This page concerns the nuclear transport factor 2 family protein from Chitinophagaceae.

Target sequence: MMNIETASAFVGQRIDAFNAHNLEQILDHYADDIEFYSPFIPLLKFNEEGVIRGKPGLRAYFEAGLAAYPELRFTLQQYYTGINTVVISYTSVNGRSAAETFQLNGQGKAVRVYCNYFPAIPVT

Starting nanobody, with residues numbered sequentially from the first one shown: QVQLQESGGGLVQAGGSLRLSCAASGSLSNIDTRGWYRQAPGKQRELVAAIRSDGSIHYANSVKGRFTISRDNAANTVYLQMNSLKPEDTAVYYCNVFKRDSSGDTFPYWGQGTQVTVSS

The predicted pose of the binder on its target:
Amino acid sequence: MMNIETASAFVGQRIDAFNAHNLEQILDHYADDIEFYSPFIPLLKFNEEGVIRGKPGLRAYFEAGLAAYPELRFTLQQYYTGINTVVISYTSVNGRSAAETFQLNGQGKAVRVYCNYFPAIPVT
Amino acid sequence: QVQLQESGGGLVQAGGSLRLSCAASGSLSNIDTRGWYRQAPGKQRELVAAIRSDGSIHYANSVKGRFTISRDNAANTVYLQMNSLKPEDTAVYYCNVFKRDSSGDTFPYWGQGTQVTVSS
Repeated sequence: MMNIETASAFVGQRIDAFNAHNLEQILDHYADDIEFYSPFIPLLKFNEEGVIRGKPGLRAYFEAGLAAYPELRFTLQQYYTGINTVVISYTSVNGRSAAETFQLNGQGKAVRVYCNYFPAIPVT
Repeated sequence: QVQLQESGGGLVQAGGSLRLSCAASGSLSNIDTRGWYRQAPGKQRELVAAIRSDGSIHYANSVKGRFTISRDNAANTVYLQMNSLKPEDTAVYYCNVFKRDSSGDTFPYWGQGTQVTVSS
């Protein structure tokens, strides 16, 4: 079970990395076997399934997102801890609320992430 | 609302050059970012280059030093000059814009794509 200090560090460091627009610092939070689910994946035409598997694909996805949203700045709302999981609630791009569920491995790296948004991301 | 028209694709030998153009029409206010993406067969779409409203530019590492993005705001057109082309640059190239709507949300708009084929 992850302790509160480890969860707090993961949450803060990940938000700081995104707000610095630092792709390498962002990617350091994810395991090599990451599965990353987001409705932005089909919105950006990466694939219709809505999941990126592995760090090379995730690098390409985050690179595109950072390039597309140069004003990107996340503001933490709250986080929640569970069994090897953290849910992070934050204000995302365009003022949209996000809740992301992270499943962490023994090294504190994300192996699975589910991204949820309000308002919903329209799918065309 | 936003219509995007790519042109300039084609077949070229390795080491050659192509210049892609993307003309935008329709509702052109509140465009935050314009860019080029590409998708090779069996691969996921990937960013190639982007130019932001403030003029800042980003290139994917695989094209740095070979490709140049530029814009002509009066013509509402974005260009991609592709030099020193390699067979791995073969893909359908899509231009896009990210545009803020009246509610403050930002969404991508895409062209139909133009084929670039680089033969060895």

All structures and binding effects on this page are computed predictions, and none has been measured.

## Step 1: Thr33 to Ser

Should Thr33 to Ser be adopted, the target is predicted to be held far more weakly. The working design therefore remains the starting nanobody.

Thr33 sits in CDR1. Its side chain hydrogen-bonds to the backbone of the target's Ala68 and also rests against that residue. Serine keeps the hydroxyl group but lacks threonine's methyl, so it offers slightly less surface to the alanine. No reliable placement is predicted for Ser33, and the loss of one methyl hardly seems enough to account for so large a drop. The contacts leave this result largely unexplained.

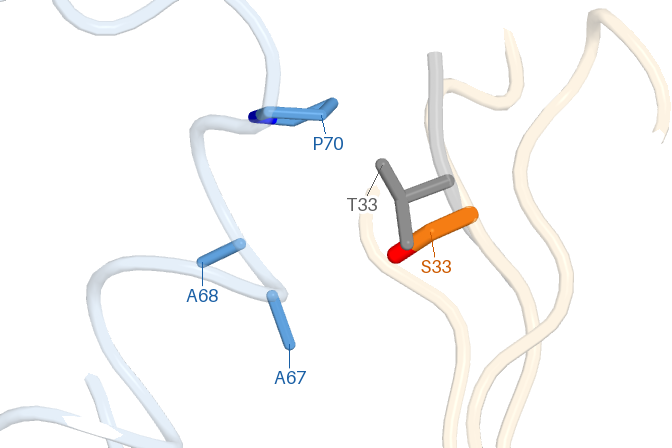
Close-up of Thr33 to Ser, with the old side chain in gray, the new one in orange and the target's Ala67, Ala68 and Pro70 in blue. Each close-up shows one of several predicted models, with close polar atoms joined by dashes; the description keeps to bonds found in a majority of the models.

## Step 2: Arg52 to Gly

For binding to the target, Arg52 to Gly is predicted to be inconsequential. With no gain to carry forward, the working design keeps its arginine.

Arg52 is in CDR2, where its side chain hydrogen-bonds to the backbone of the target's Ala67 and lies against Pro70. Glycine has no side chain, and no lasting contact with the target remains at this position. Since removing all of this costs almost nothing in the prediction, the arginine probably contributes little overall, despite the contacts it makes.

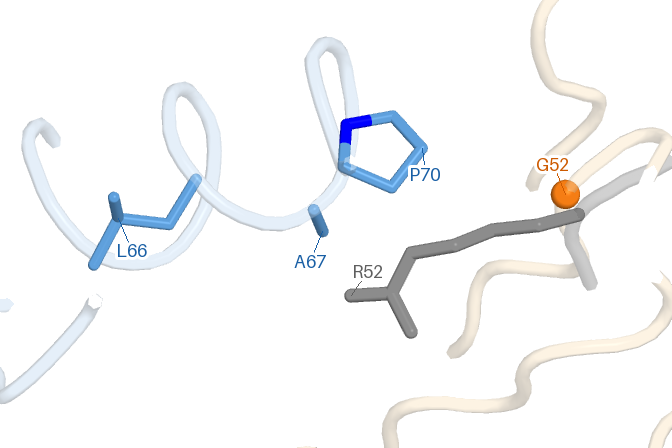
Close-up of Arg52 to Gly beside the target's Leu66, Ala67 and Pro70.

## Step 3: Thr33 to Glu and Pro108 to Gly

The predicted outcome of Thr33 to Glu with Pro108 to Gly is a large loss of binding to the target. Both mutations are dropped.

In the working design, Thr33 bonds to the backbone of the target's Ala68 and touches its side chain, while Pro108, in CDR3, packs against the target's Leu43. Glutamate is larger than threonine and negatively charged, which probably suits a spot beside alanines poorly. Glycine gives up the hydrophobic surface that proline presents to the leucine. Neither new residue can be placed with confidence, and the two mutations are not tested apart, so the loss cannot be divided between them.

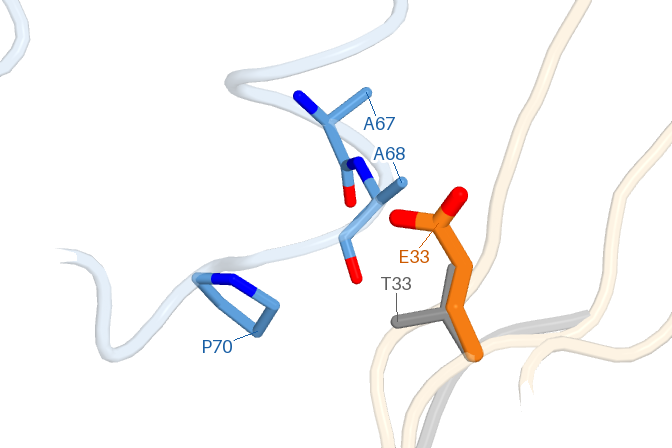
Close-up of Thr33 to Glu, laid onto the earlier design's pose, near the target's Ala67, Ala68 and Pro70.

## Step 4: Arg52 to Glu

Should Arg52 to Glu be adopted, the target is predicted to be held far more weakly. The working design is unchanged.

This is the CDR2 position where glycine makes no real difference. Arg52 bonds to the backbone of the target's Ala67 and packs on Pro70, but glycine loses those contacts too. The harm therefore seems to come from what glutamate brings, most plausibly its negative charge, more than from what arginine takes away. Glu52 has no dependable modelled position, so the contacts do not show where that charge would clash with its surroundings.

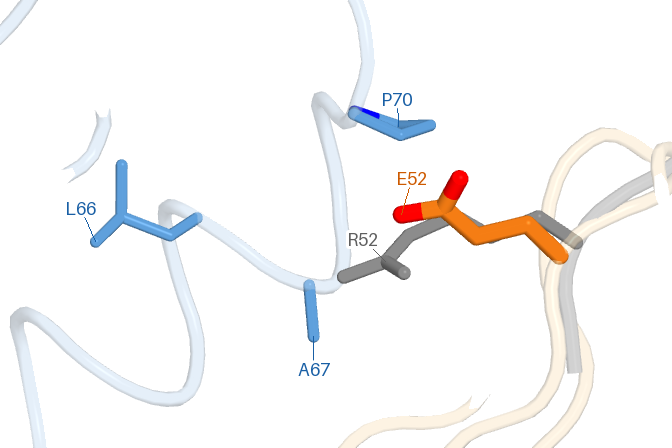
Close-up of Arg52 to Glu beside the target's Leu66, Ala67 and Pro70.

## Step 5: Thr106 to Val and Pro108 to Ala

For binding to the target, Thr106 to Val with Pro108 to Ala is predicted to be beneficial. Both mutations enter the working design.

These CDR3 residues start with different neighbors. Thr106 packs on the target's Tyr69 and hydrogen-bonds to Asn94, and Pro108 packs on Leu43. After the change, Val106 packs on both Ala68 and Tyr69, and its backbone hydrogen-bonds to Tyr69. Ala108 now rests on Leu44.

The whole binder also shifts in the model. Gln44 comes to rest on the target's Gly57, Phe98 adds Ala67 to its contacts, and Arg100 forms a salt bridge with Glu71. In exchange, Arg45 leaves Lys45, Leu47 leaves Ala64 and His58 no longer packs on Glu63. Valine's hydrophobic side chain plausibly suits the alanine and tyrosine better than threonine's, but the gain belongs to the pair and cannot be assigned to either mutation.

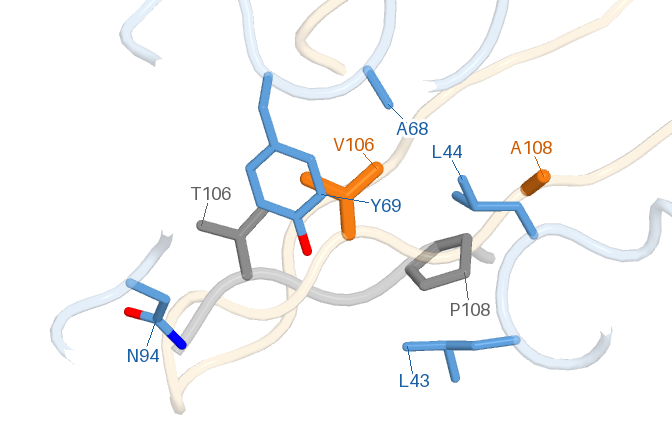
Close-up of Thr106 to Val and Pro108 to Ala, with the target's Leu43, Leu44, Ala68, Tyr69 and Asn94.

## Step 6: Arg52 to Lys and Phe98 to Tyr

The predicted outcome of Arg52 to Lys with Phe98 to Tyr is a loss of binding to the target. The working design keeps Arg52 and Phe98.

After the shift in pose, Arg52 makes only slight contact with the target's Leu66, Ala67 and Pro70. Lys52 packs on Pro70. In CDR3, Phe98 lies against Leu44, Ala67 and Ala68, and Tyr98 touches the same three residues. The contact list therefore shows no clear reason for the loss. One possibility is that tyrosine's added hydroxyl is unwelcome in such a hydrophobic setting, but the lysine may also contribute.

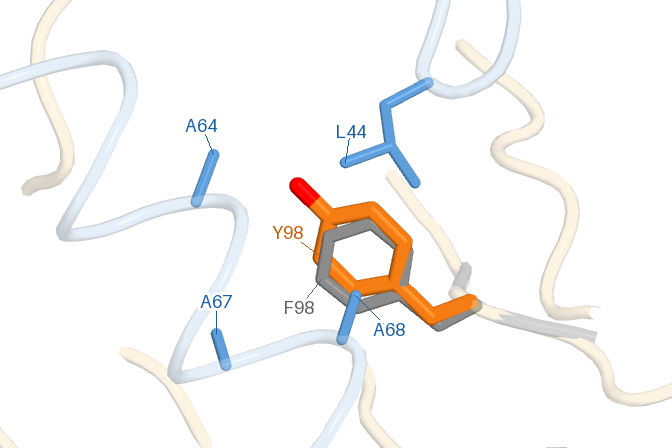
Close-up of Phe98 to Tyr against the target's Leu44, Ala64, Ala67 and Ala68.

## Step 7: Asp32 to Asn and Ser103 to Thr

Should Asp32 to Asn and Ser103 to Thr be adopted, the target is predicted to be held more tightly. Both are carried forward.

Asp32, in CDR1, has no lasting contact with the target beforehand. Asn32 hydrogen-bonds through its side chain to the backbone of the target's Ala68 and packs on Pro70. In CDR3, residue 103 hydrogen-bonds to Asn94 through its own backbone, and it does so as either serine or threonine. Nearby, Thr33 gains packing on Ala67.

The new contacts point to Asn32, whose neutral, polar side chain can bond here without aspartate's charge. That remains an inference, because the mutations are made together.

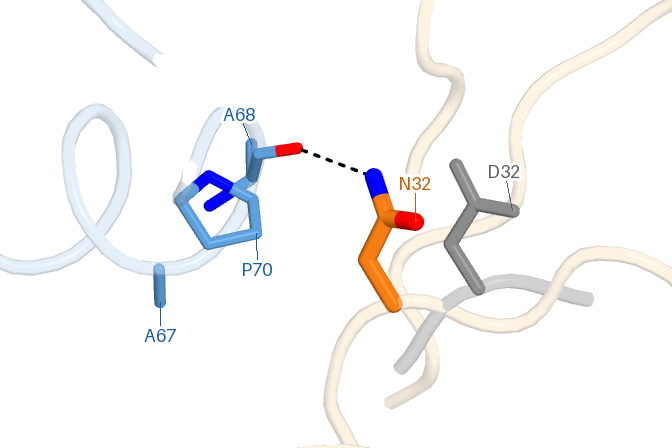
Close-up of Asp32 to Asn near the target's Ala67, Ala68 and Pro70.

## Step 8: Asp105 to Ile and Val106 to Phe

For binding to the target, Asp105 to Ile with Val106 to Phe is predicted to be very harmful. The working design stays as it is.

Asp105, in CDR3, hydrogen-bonds to the target's Asn94 and forms a salt bridge with Arg96. Its neighbor Val106 packs on Ala68 and Tyr69, with a backbone hydrogen bond to Tyr69. Isoleucine has no charge to pair with the arginine, which is a likely part of the loss. Phenylalanine is also much bulkier than valine. The model gives no trustworthy position for either replacement, so their separate effects stay unknown.

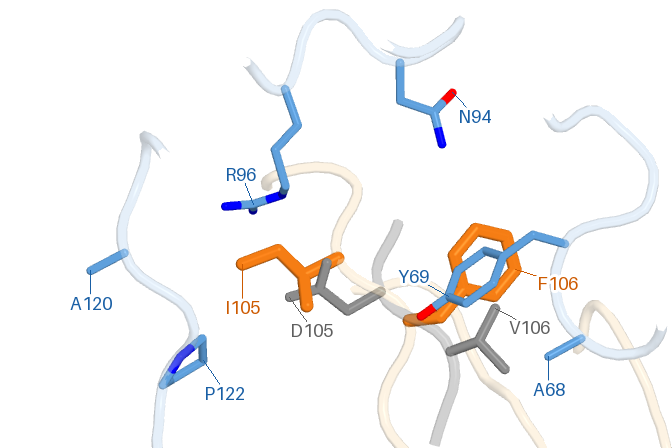
Close-up of Asp105 to Ile and Val106 to Phe, with the target's Ala68, Tyr69, Asn94, Arg96, Ala120 and Pro122.

## Step 9: Asp105 to Glu

The predicted outcome of Asp105 to Glu is a loss of binding to the target. Asp105 stays in the working design.

Glutamate carries the same negative charge on a longer side chain. It keeps the salt bridge with the target's Arg96 and packs on Pro122, but the hydrogen bond to Asn94 disappears. The backbone bond from Thr103 to that same asparagine is lost as well. Charge alone therefore seems insufficient here, and aspartate's shorter length probably fits better.

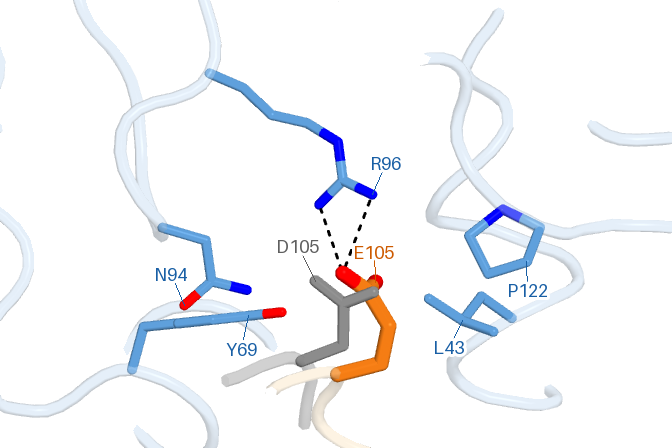
Close-up of Asp105 to Glu, with the target's Leu43, Tyr69, Asn94, Arg96 and Pro122.

## Step 10: Phe98 to Tyr and Arg100 to Gly

Should Phe98 to Tyr and Arg100 to Gly be adopted, the target is predicted to be held more weakly. Neither is kept.

Both residues are in CDR3. Phe98 packs on the target's Leu44, Ala64, Ala67 and Ala68, and tyrosine retains all four contacts. Arg100 forms a salt bridge with Glu71, which glycine cannot replace. The lost charge pairing is the clearest visible cost, though Tyr98 may add to it.

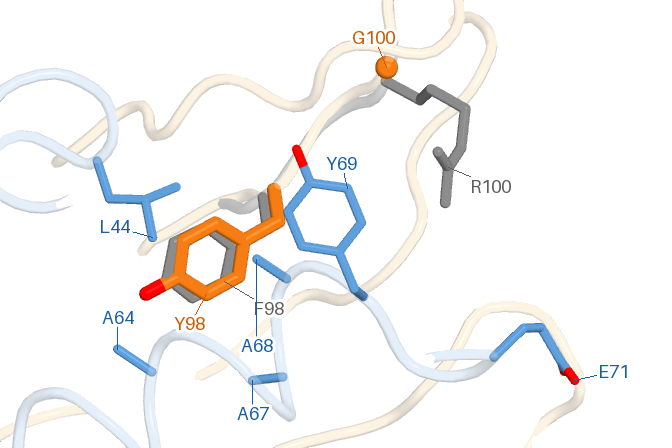
Close-up of Phe98 to Tyr and Arg100 to Gly, with the target's Leu44, Ala64, Ala67, Ala68, Tyr69 and Glu71.

## Step 11: Arg100 to Thr

For binding to the target, Arg100 to Thr is predicted to be harmful. The working design retains Arg100.

Here the CDR3 position is changed alone. Threonine is polar but uncharged and shorter than arginine, and it makes no lasting contact with the target. The salt bridge with the target's Glu71 is gone, which probably explains the loss.

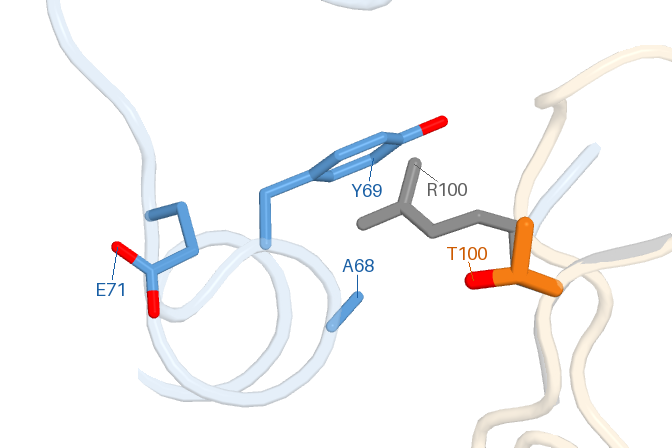
Close-up of Arg100 to Thr near the target's Ala68, Tyr69 and Glu71.

## Step 12: Gly104 to Arg and Val106 to Gly

The predicted outcome of Gly104 to Arg with Val106 to Gly is a large loss of binding to the target. Both mutations are set aside.

Gly104 only grazes the target's Tyr69 and Asn94, and Arg104 does little more against Pro119 and Pro122. Val106 loses more: its packing on Ala68 and Tyr69 and its backbone bond to Tyr69 all vanish with glycine. The pose shifts too. Trp110 gains packing on Leu44, while Asn32 leaves Pro70, Thr33 leaves Ala67 and Gln44 leaves Gly57. Loss of valine's hydrophobic side chain is a plausible contributor, but the bulky, charged arginine may be just as important.

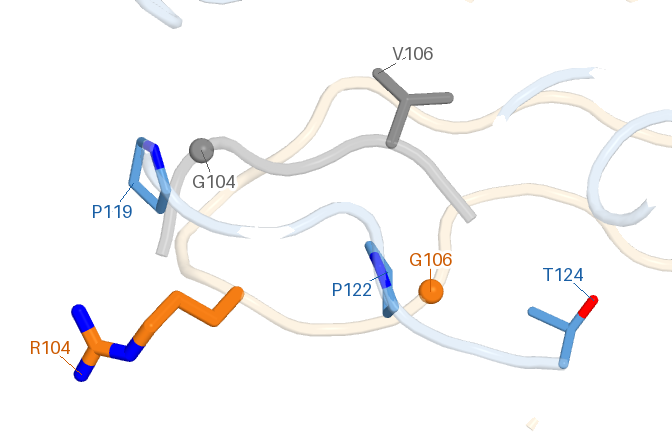
Close-up of Gly104 to Arg and Val106 to Gly, with the old binder laid onto the new pose beside the target's Pro119, Pro122 and Thr124.

## Step 13: Arg100 to Ile

Should Arg100 to Ile be adopted, the target is predicted to be held far more weakly. The working design again keeps Arg100.

Isoleucine is hydrophobic and uncharged, so it cannot preserve the salt bridge with the target's Glu71. That fits a loss, as it does for threonine. Why isoleucine fares so much worse is unclear, because its modelled position is too uncertain to interpret.

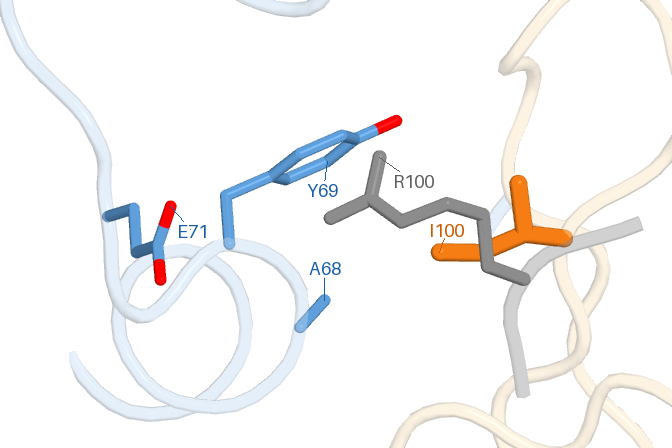
Close-up of Arg100 to Ile near the target's Ala68, Tyr69 and Glu71.

## Step 14: Thr33 to Ser and Arg52 to Met

For binding to the target, Thr33 to Ser with Arg52 to Met is predicted to be beneficial. The working design takes on both.

By this stage Thr33 bonds to the backbone of the target's Ala67 and packs on it. Ser33 keeps the bond but loses the packing. In CDR2, Arg52 rests on Pro70, whereas Met52 packs on Ala67. Methionine's flexible, hydrophobic side chain plausibly suits that alanine.

Serine at position 33 is predicted to be very harmful when introduced alone into the starting nanobody. Here both the surrounding design and the accompanying mutation differ, so its effect appears to depend on context. The gain belongs to the pair.

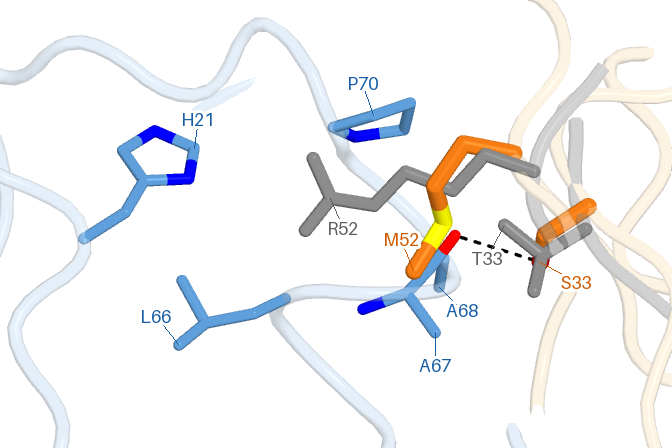
Close-up of Thr33 to Ser and Arg52 to Met, with the target's His21, Leu66, Ala67, Ala68 and Pro70.

## Step 15: His58 to Arg

The predicted outcome of His58 to Arg is a gain in binding to the target. The mutation joins the working design.

His58, in CDR2, begins with a hydrogen bond to the target's Glu63, but in the current pose it has no lasting contact. Arg58 hydrogen-bonds through its side chain to the backbone of Leu66. Arginine's greater length probably lets it reach a partner that histidine does not.

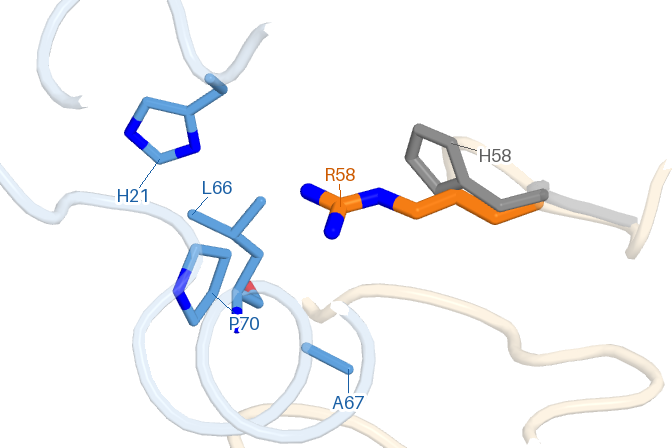
Close-up of His58 to Arg near the target's His21, Leu66, Ala67 and Pro70.

## Final design

The design from step 15 is the best overall, with predicted binding far stronger than that of the starting nanobody. Its modelled interface is well defined.

Final sequence: QVQLQESGGGLVQAGGSLRLSCAASGSLSNINSRGWYRQAPGKQRELVAAIMSDGSIRYANSVKGRFTISRDNAANTVYLQMNSLKPEDTAVYYCNVFKRDSTGDVFAYWGQGTQVTVSS

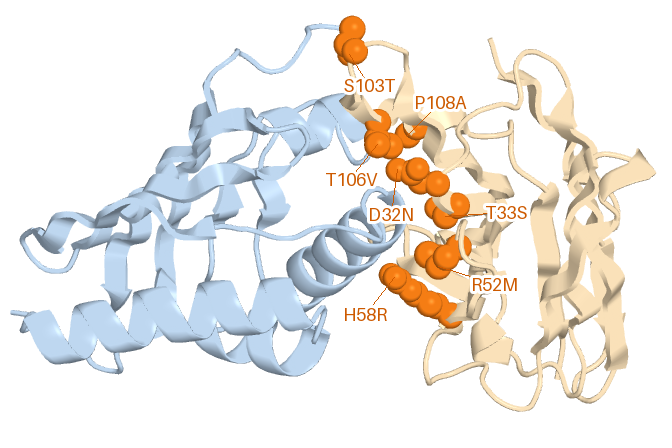
The whole final complex, with the target in pale blue, the binder in pale orange and the side chains that differ from the start as orange spheres.

## What this target wants from a binder

The predictions favor a hydrophobic center flanked by well-matched polar and charged contacts. Phe98 covers the target's Leu44, Ala64, Ala67 and Ala68. Tyrosine there accompanies a loss both times it appears, though never alone. Val106 adds packing on Ala68 and Tyr69, and the phenylalanine and glycine replacements both fare badly, again alongside other mutations.

Charge matters at two CDR3 positions. Asp105 faces Arg96 and Asn94, and even glutamate is predicted to be worse. Arg100 pairs with Glu71, and every uncharged replacement tried comes with a loss.

Near Ala67, Ala68 and Pro70, small polar side chains at positions 32 and 33 can bond to the target's backbone. Asn32 looks favorable, while Ser33 depends on its context. Position 52 tolerates glycine and accepts methionine in a successful pair, but glutamate is best avoided. At position 58, a long arginine that reaches the backbone of Leu66 is favored over histidine.